# Reworking a Nanobody Against a Dynein Light Chain, Swap by Swap

The target is a dynein light chain from the fluke family Opisthorchiidae.

Target, numbered from the first residue shown: MSEQNATVKVCDMNEQKKSKVVQLAQEAVSRFNSSKEIAGYLKTKLEEAYEGNWHCIVGRDFGSKISQEEGNFIFFYIGDRAFQMYKFG

Starting nanobody, numbered straight along the chain: QVQLQESGGGLEQPGGSLRLSCATSGVISRLPNIGWYRQAPGKQRELVATFPGGSGPEYADFVEGRFTISRDNAKNTVYLQMNGLRPEDTAVYYCHALKFEGDEEVAFFYWGQGTQVTVSS

This is the structural model for those sequences.
């Protein structure tokens, strides 16, 4: 089976949440090719697993500036695709 | 590097049981996530059960209490006890692990070769 990795750039999550989010992203890319579908899957799964409103941005090249609830932000890559997930609201 | 080797698959009748094993070359108590996925022909790979690091097991809804994931840290082995097997459980079952390296900056995804489970109709 081929290996792939995720490279975490920014994260203020605890280890358990970080591991869950990265695992969910790997599942999402194995199921979907569209960045929109990947983001939708991740939002749904995060809101099933954790309380609150989660926001997911997936793509190859974007800038962002957001505010998040402390302990609930992550930004990482799988391949050339960037993932930004955070809780707010 | 983590190597994963599944065993214990086979042919069973509906209502039967199987126990899958995943031998690992790494220390499983250090893996943030380890567990089982499955893939039926023509379907996407889906989570079955997982041990997230430091937490109790999580199961997919379709398991409906029929499967139990467990681990033996001394043997670096993870198990999936499958009871009440149904034809829709027919799939290749994969052991999967997540490991962070490089001061927790890089997560590696590891997959075993898979073990076939077939439940006759």
């Amino acid at each position: 089976m081929s290996e792939q990795n995720a490279t975490v750039k920014v994260c203020d999550m605890n280890e358990q949440k970080k591991s869950k989010v990265v695992q969910l992203a790997q599942e999402a890319v194995s199921r979907f090719n569209s960045s929109k579908e990947i983001a939708g899957y991740l939002k749904t799964k995060l809101e099933e697993a954790y309380e609150g409103n989660w926001h997911c941005i997936v793509g190859r090249d974007f800038g962002s500036k957001i505010s998040q609830e402390e302990g609930n932000f992550i930004f990482f890559y799988i391949g050339d695709r960037a993932f930004q997930m955070y809780k707010f609201g | 590097q983590v190597q994963l080797q599944e065993s214990g698959g086979g042919l069973e009748q509906p209502g039967g049981s199987l126990r899958l094993s995943c031998a690992t070359s790494g220390v499983i108590s250090r893996l943030p996530n380890i567990g089982w996925y499955r893939q039926a022909p023509g379907k996407q790979r889906e989570l079955v059960a997982t041990f997230p690091g430091g937490s109790g097991p999580e199961y997919a809804d379709f398991v409906e209490g029929r499967f139990t994931i467990s681990r033996d840290n001394a043997k670096n082995t993870v198990y999936l006890q499958m009871n009440g097997l149904r034809p829709e459980d027919t799939a290749v079952y994969y052991c999967h692990a997540l490991k962070f390296e490089g001061d927790e900056e890089v997560a590696f995804f590891y997959w075993g070769q898979g073990t076939q489970v077939t439940v006759s109709s």

No laboratory measurement stands behind anything below: the structures and the verdicts on binding are all computed predictions.

## E104Y

E104 sits in CDR3, the longest of the nanobody's binding loops. Its backbone hydrogen-bonds to target K18, while its acidic side chain lies close to target E15, another acid. The swap puts a large aromatic ring in its place.

The predicted effect is negative, so the starting design stays as the reference. Y104 has no reliably modelled contacts. The like charge is gone, but the bulk of tyrosine may be hard to accommodate here.

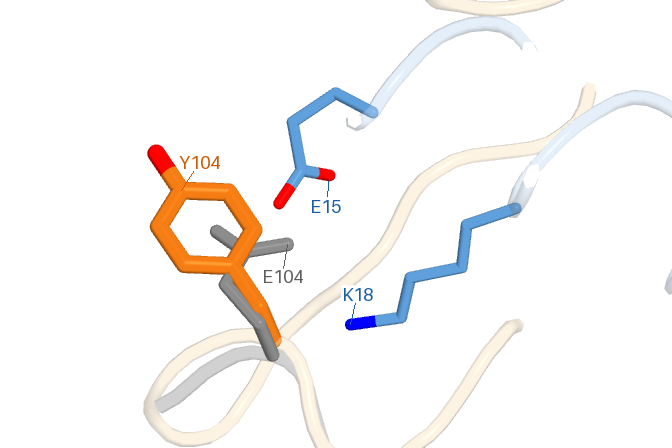
E104Y, with the old side chain in gray, the new one in orange and target residues E15 and K18 in blue. Throughout, dashed lines are the polar contacts of just the one model drawn; only those that persist from model to model count as bonds in the text.

## G53R

G53 is in CDR2. Having no side chain, it makes only slight contact with target Q16. Arginine brings a long, positively charged side chain.

This candidate is superior by the score and becomes the new reference. R53 forms a salt bridge with target E15, and elsewhere F100 of the binder now also packs against target V22. The likely reason is simple charge pairing: a basic residue meets an acidic one where there was almost no contact before.

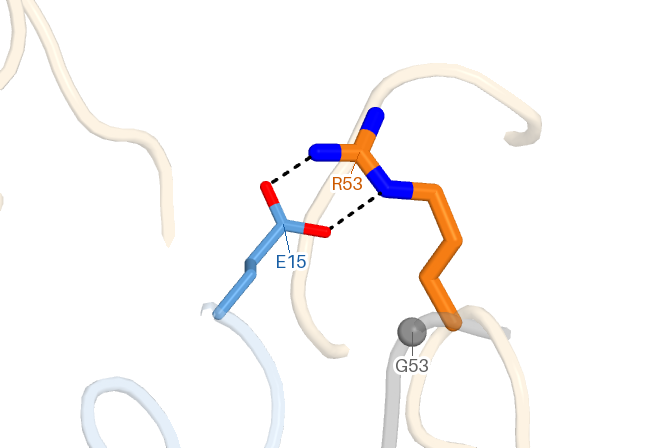
G53R beside target residue E15.

## F109L

F109, near the end of CDR3, has the broadest contact of any binder side chain, lying against target Q4, N5, A6, V22 and Q26. Leucine is also hydrophobic, but it is smaller and has no aromatic ring.

The swap is expected to hurt binding badly, and the reference is unchanged. No dependable contacts are modelled for L109. Leucine probably can't cover the area that the flat phenylalanine ring did.

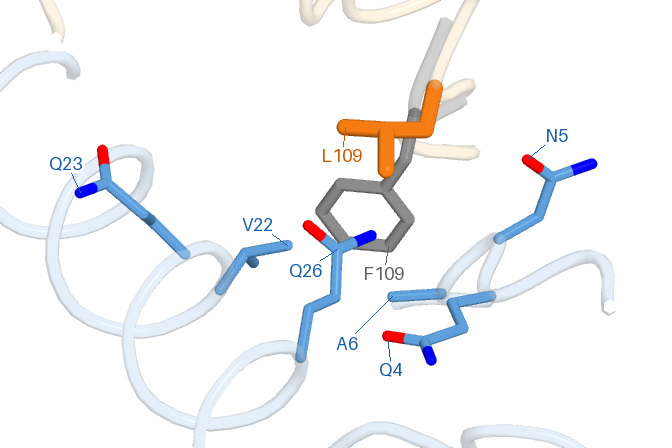
F109L among target residues Q4, N5, A6, V22, Q23 and Q26.

## L98V

L98, in the first part of CDR3, packs against target S19 and V22, both on a helix. Valine keeps the hydrophobic character but is one carbon shorter.

By the score this candidate is inferior, and the reference holds. V98 only grazes V22 and no longer reaches S19. A new hydrogen bond from the backbone of binder R45 to target R31 doesn't make up for it in the prediction. The shorter side chain plausibly leaves the contact underfilled.

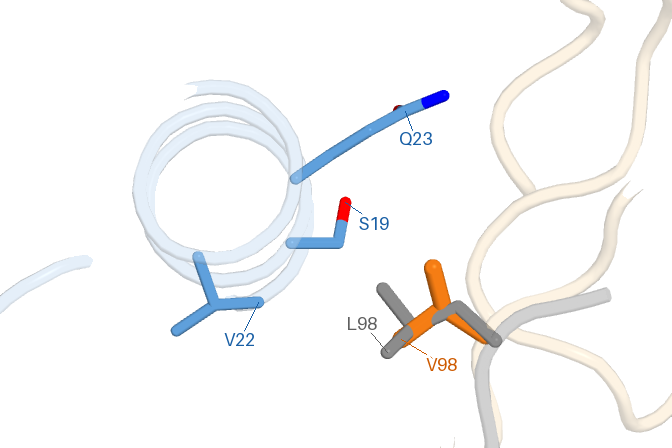
L98V near target residues S19, V22 and Q23.

## A107Q

A107 belongs to the stretch of CDR3 that runs alongside a target strand, and it pairs backbone to backbone with target A6. The swap trades its small methyl group for a long polar side chain.

The predicted effect is strongly negative, and the reference stays put. The model gives no trustworthy placement for Q107, so the fate of the backbone pairing is unclear. A longer side chain may simply not fit where alanine did.

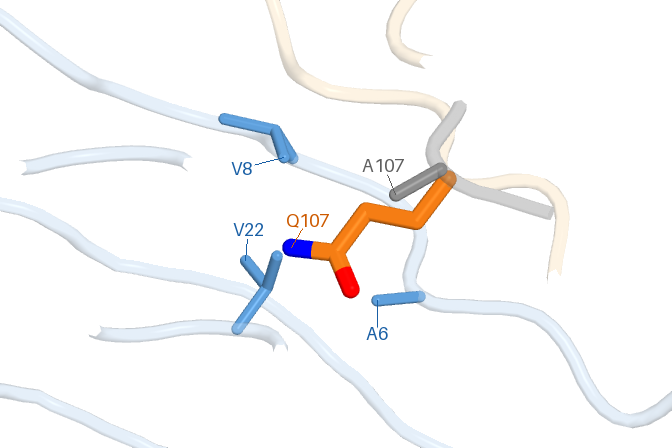
A107Q, laid onto the earlier design's pose, with target residues A6, V8 and V22.

## F109Q

This swap returns to F109 and its wide contact with target Q4, N5, A6, V22 and Q26. Glutamine is polar and has no ring.

Binding is predicted to be far weaker, and the reference remains as it was. Q109 has no contacts that can be relied on. Together with F109L, this suggests that the position needs the aromatic ring itself: neither a smaller hydrophobic residue nor a polar one stands in for it.

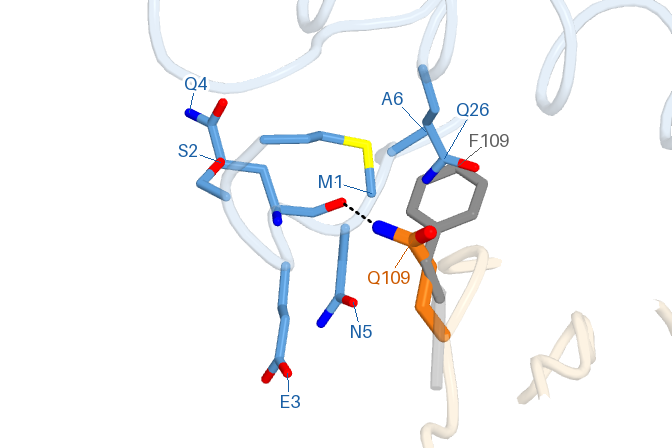
F109Q with target residues M1, S2, E3, Q4, N5, A6 and Q26.

## E104G

Position 104 comes up again, with its backbone hydrogen bond to target K18 and its acidic side chain near target E15. Glycine removes the side chain altogether.

This time the swap is expected to help, and the reference now carries G104. The backbone hydrogen bond to K18 survives, although F100 loses its packing on V22. Glycine sheds the like charge near E15 without adding bulk, which would also fit the poorer result for tyrosine.

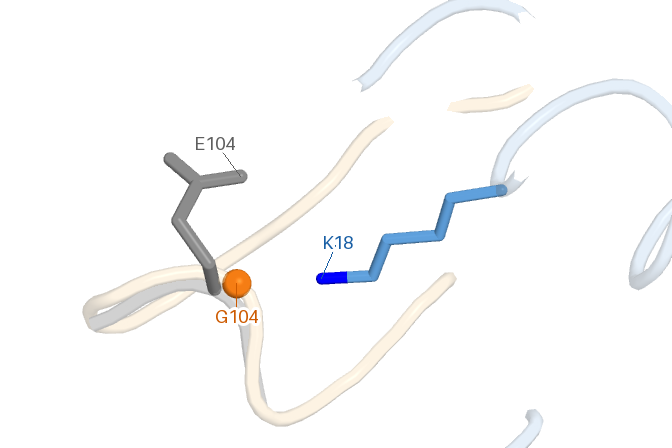
E104G beside target residue K18.

## P32N

P32, in CDR1, makes only a passing contact with target S19. Asparagine swaps a rigid, nonpolar ring for a small polar side chain.

The candidate is superior by the score, and N32 is carried forward. N32 hydrogen-bonds to target E15, the neighboring N33 hydrogen-bonds to target Q23, and F100 packs on V22 again. H96 loses its own hydrogen bond to Q23. The gain probably reflects a polar side chain that can answer the polar surface of the helix.

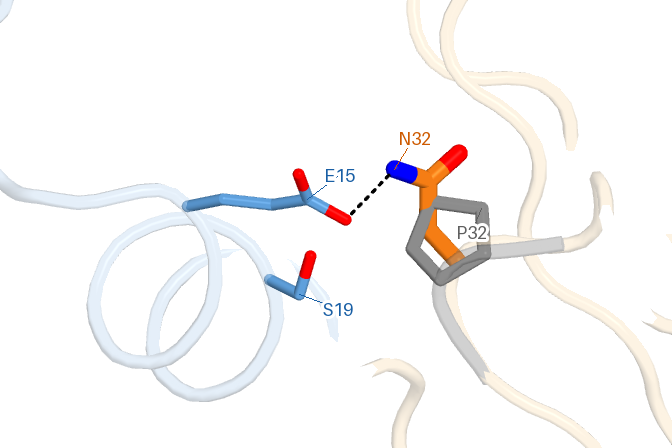
P32N near target residues E15 and S19.

## S55H and F108P

Two swaps arrive together. S55, in CDR2, lightly touches target Q16, and histidine would be larger there. F108, in CDR3, packs on target N5, and proline would replace its aromatic ring with a compact, rigid one.

The pair is predicted to do serious harm, and the reference doesn't change. Neither new residue has a contact the model can vouch for. Proline's stiffness could disturb the strand-like run of CDR3, but the two swaps were never separated, so the blame can't be assigned.

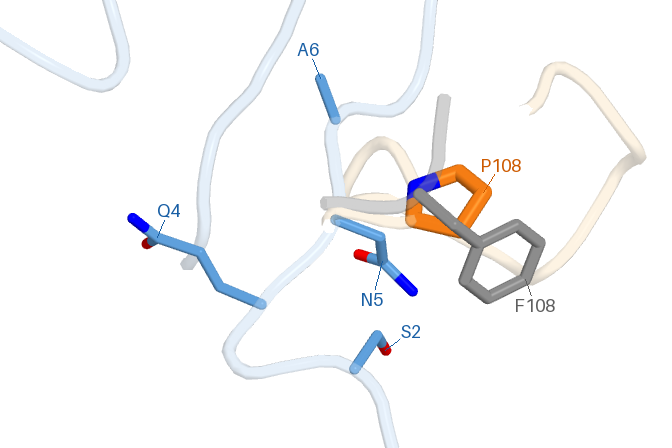
F108P, laid onto the earlier design's pose, with target residues S2, Q4, N5 and A6.

## F108E and F109L

F108 packs on target N5. Next to it, F109 covers target Q4, N5, A6, V22 and Q26 and also pairs through its backbone with Q4. Here the first becomes an acid and the second becomes leucine.

By the score this candidate is far inferior, and the reference stands. E108 still packs on N5, but L109 keeps only Q26, and F100 loses V22. The loss of F109's aromatic ring is a likely contributor, since F109L also did very poorly alone in an earlier reference. The share due to E108 is unknown.

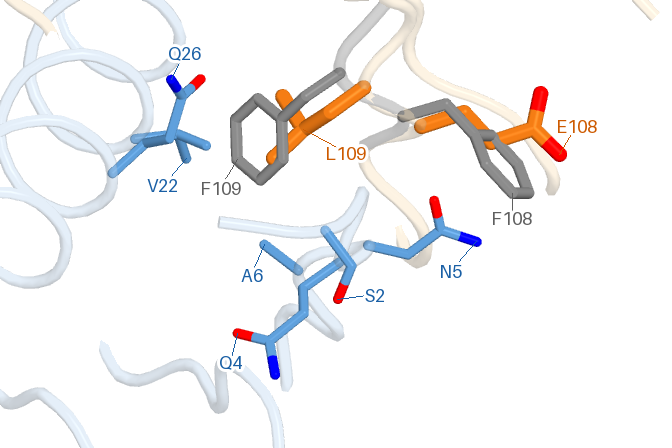
F108E and F109L with target residues S2, Q4, N5, A6, V22 and Q26.

## V106T

V106, in the middle of the same CDR3 stretch, packs on target N5. Threonine is close to valine in size and shape but carries a hydroxyl group.

The predicted effect is close to nil, and V106 is kept. T106 packs on N5 just as valine did. The similar shape of the two side chains probably explains the tie.

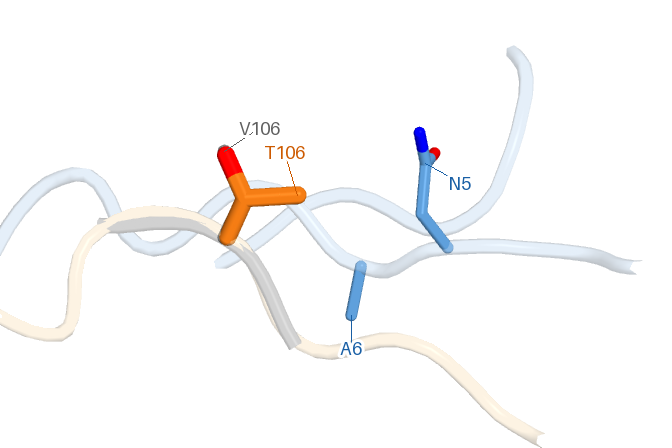
V106T beside target residues N5 and A6.

## V106I

The same valine, with the same contact to target N5, is now extended by one carbon to isoleucine.

Again the score barely separates the candidate from the reference, which stays in place. I106 still packs on N5, and binder Y110 picks up a contact with target E3. The extra carbon seems to be tolerated without adding anything clear.

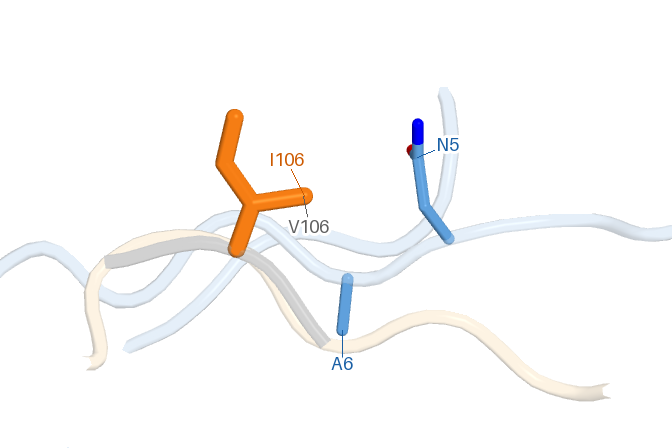
V106I beside target residues N5 and A6.

## G54Q and L98Y

G54, in CDR2, just reaches target Q16, and L98, in CDR3, packs on target S19. The first gains a long polar side chain, and the second trades a branched aliphatic one for a large aromatic.

The combined effect is predicted to be heavily negative, so both original residues remain. Neither replacement is placed with any confidence. Added bulk at two sites may be the trouble, but the test doesn't show which swap matters more.

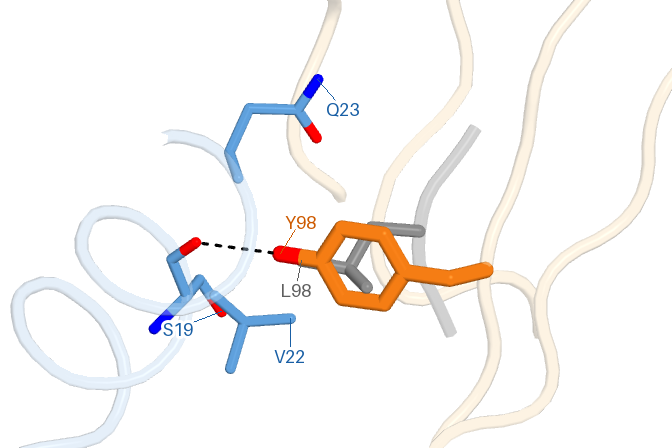
L98Y near target residues S19, V22 and Q23.

## R53Y and A107N

R53 holds the salt bridge with target E15, and A107 pairs backbone to backbone with target A6. Tyrosine removes the positive charge at the first position, and asparagine adds a polar side chain at the second.

This pair is expected to hurt a great deal, and the reference is untouched. The model settles on no contacts for either residue. Losing the charge opposite E15 and crowding position 107 are both plausible causes, and A107Q also failed badly in the predictions, but this result can't be divided between the two.

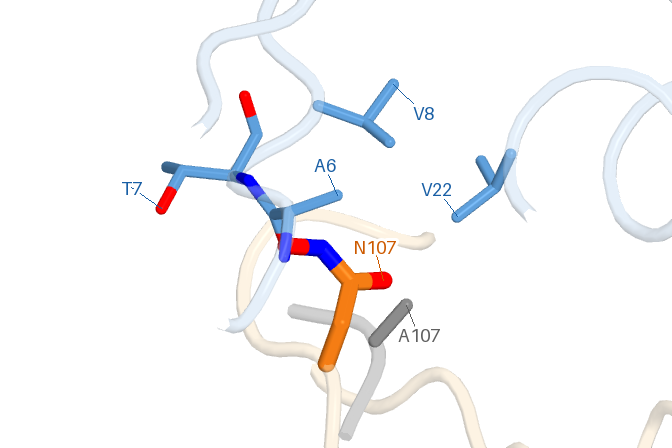
A107N with target residues A6, T7, V8 and V22.

## P52I and F108Y

P52, in CDR2, has no lasting contact with the target, while F108 packs on target N5. Isoleucine offers a more flexible hydrophobic side chain, and tyrosine keeps the aromatic ring while adding a hydroxyl.

The predicted effect is positive, and both swaps enter the reference. I52 now packs on target Q16 and K20, and Y108 stays on N5. N33 gains hydrogen bonds to both the side chain and the backbone of S19, and packs on Q23. In exchange, L98 gives up S19 and F109 its backbone pairing with Q4. The new contact at I52 is a reasonable explanation, though the swaps were not tested apart.

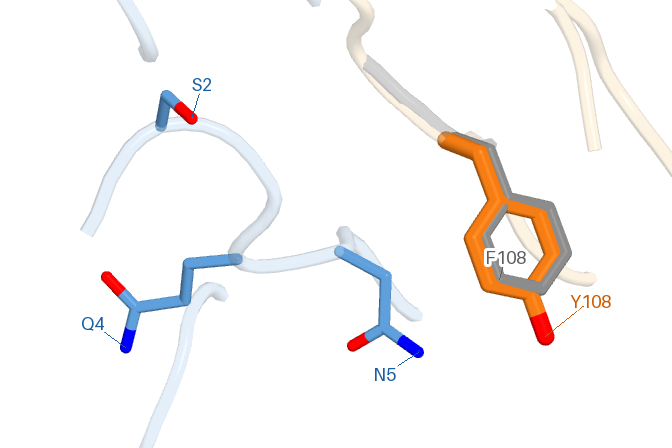
F108Y near target residues S2, Q4 and N5.

## E105K

E105, in CDR3, pairs backbone to backbone with target V8. Lysine reverses the charge of its side chain.

The two designs come out level, and E105 is retained. K105 keeps the pairing with V8. F109 regains its backbone pairing with Q4, while Q44 loses a hydrogen bond to target R31. Since the main contact here runs through the backbone, the side chain's charge may matter little.

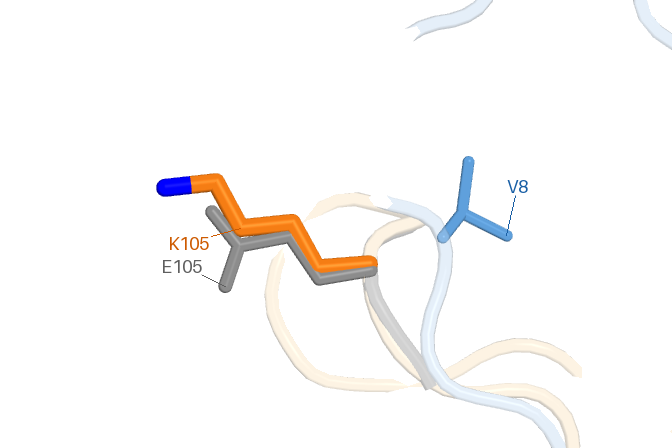
E105K beside target residue V8.

## S55R

S55, in CDR2, packs on target Q16. Arginine is much longer and positively charged.

The swap is inferior by the score, and the reference keeps its serine. R55 still packs on Q16, F109 pairs with Q4 again, and binder W111 gains contact with Q26. These contacts don't explain the poorer result.

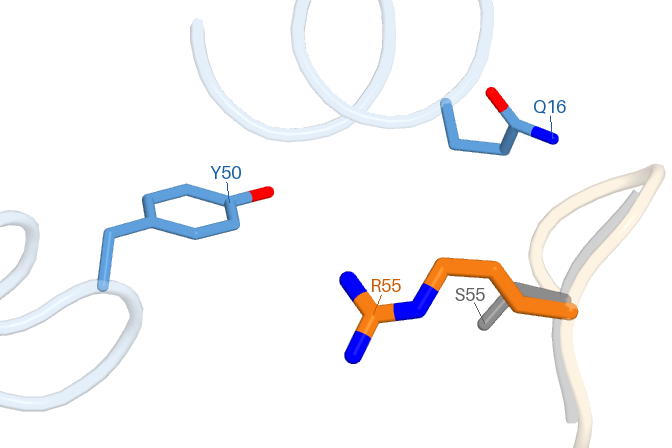
S55R near target residues Q16 and Y50.

## The final design

The best design is the reference formed with P52I and F108Y, which also carries G53R, E104G and P32N. It is predicted to bind far better than the starting nanobody.

Final nanobody: QVQLQESGGGLEQPGGSLRLSCATSGVISRLNNIGWYRQAPGKQRELVATFIRGSGPEYADFVEGRFTISRDNAKNTVYLQMNGLRPEDTAVYYCHALKFEGDGEVAYFYWGQGTQVTVSS

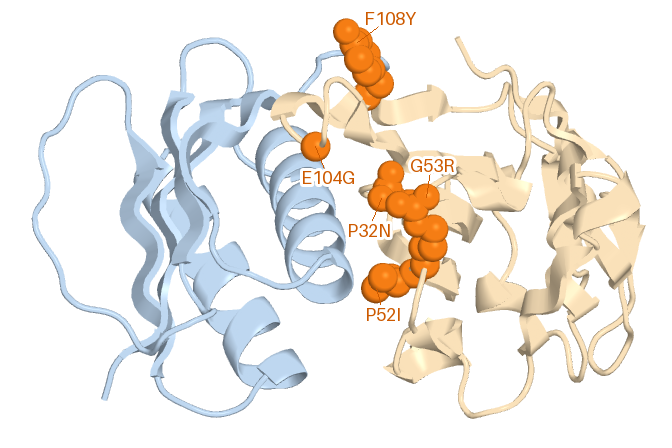
The whole final complex, with the target in pale blue, the binder in pale orange and the side chains that differ from the start as orange spheres.

## What this target wants from a binder

The predictions favor a CDR3 that runs along the target's strand, with E105 and A107 pairing through their backbones with V8 and A6. Position 109 wants phenylalanine, as both leucine and glutamine fared very poorly there. Position 107 favors small alanine: glutamine did badly alone, and asparagine did so in a pair. Position 106 accepts valine, threonine or isoleucine, and 105 accepts either charge.

At 108, an aromatic ring over N5 looks like the safer choice, though every swap there came with another. Leucine suits 98 better than shorter valine, and tyrosine appeared only in a failed pair. Glycine is favored at 104, where both glutamate and tyrosine scored lower.

Against the helix, the predictions favor polar and charged partners: arginine at 53 facing E15, asparagine at 32, and E58 paired with K20. Isoleucine at 52 looks useful, but its evidence is shared with F108Y. Serine is the better choice over arginine at 55.

What to avoid, then, is losing the ring at 109, adding bulk at 107 or 104, and placing an acid close to E15.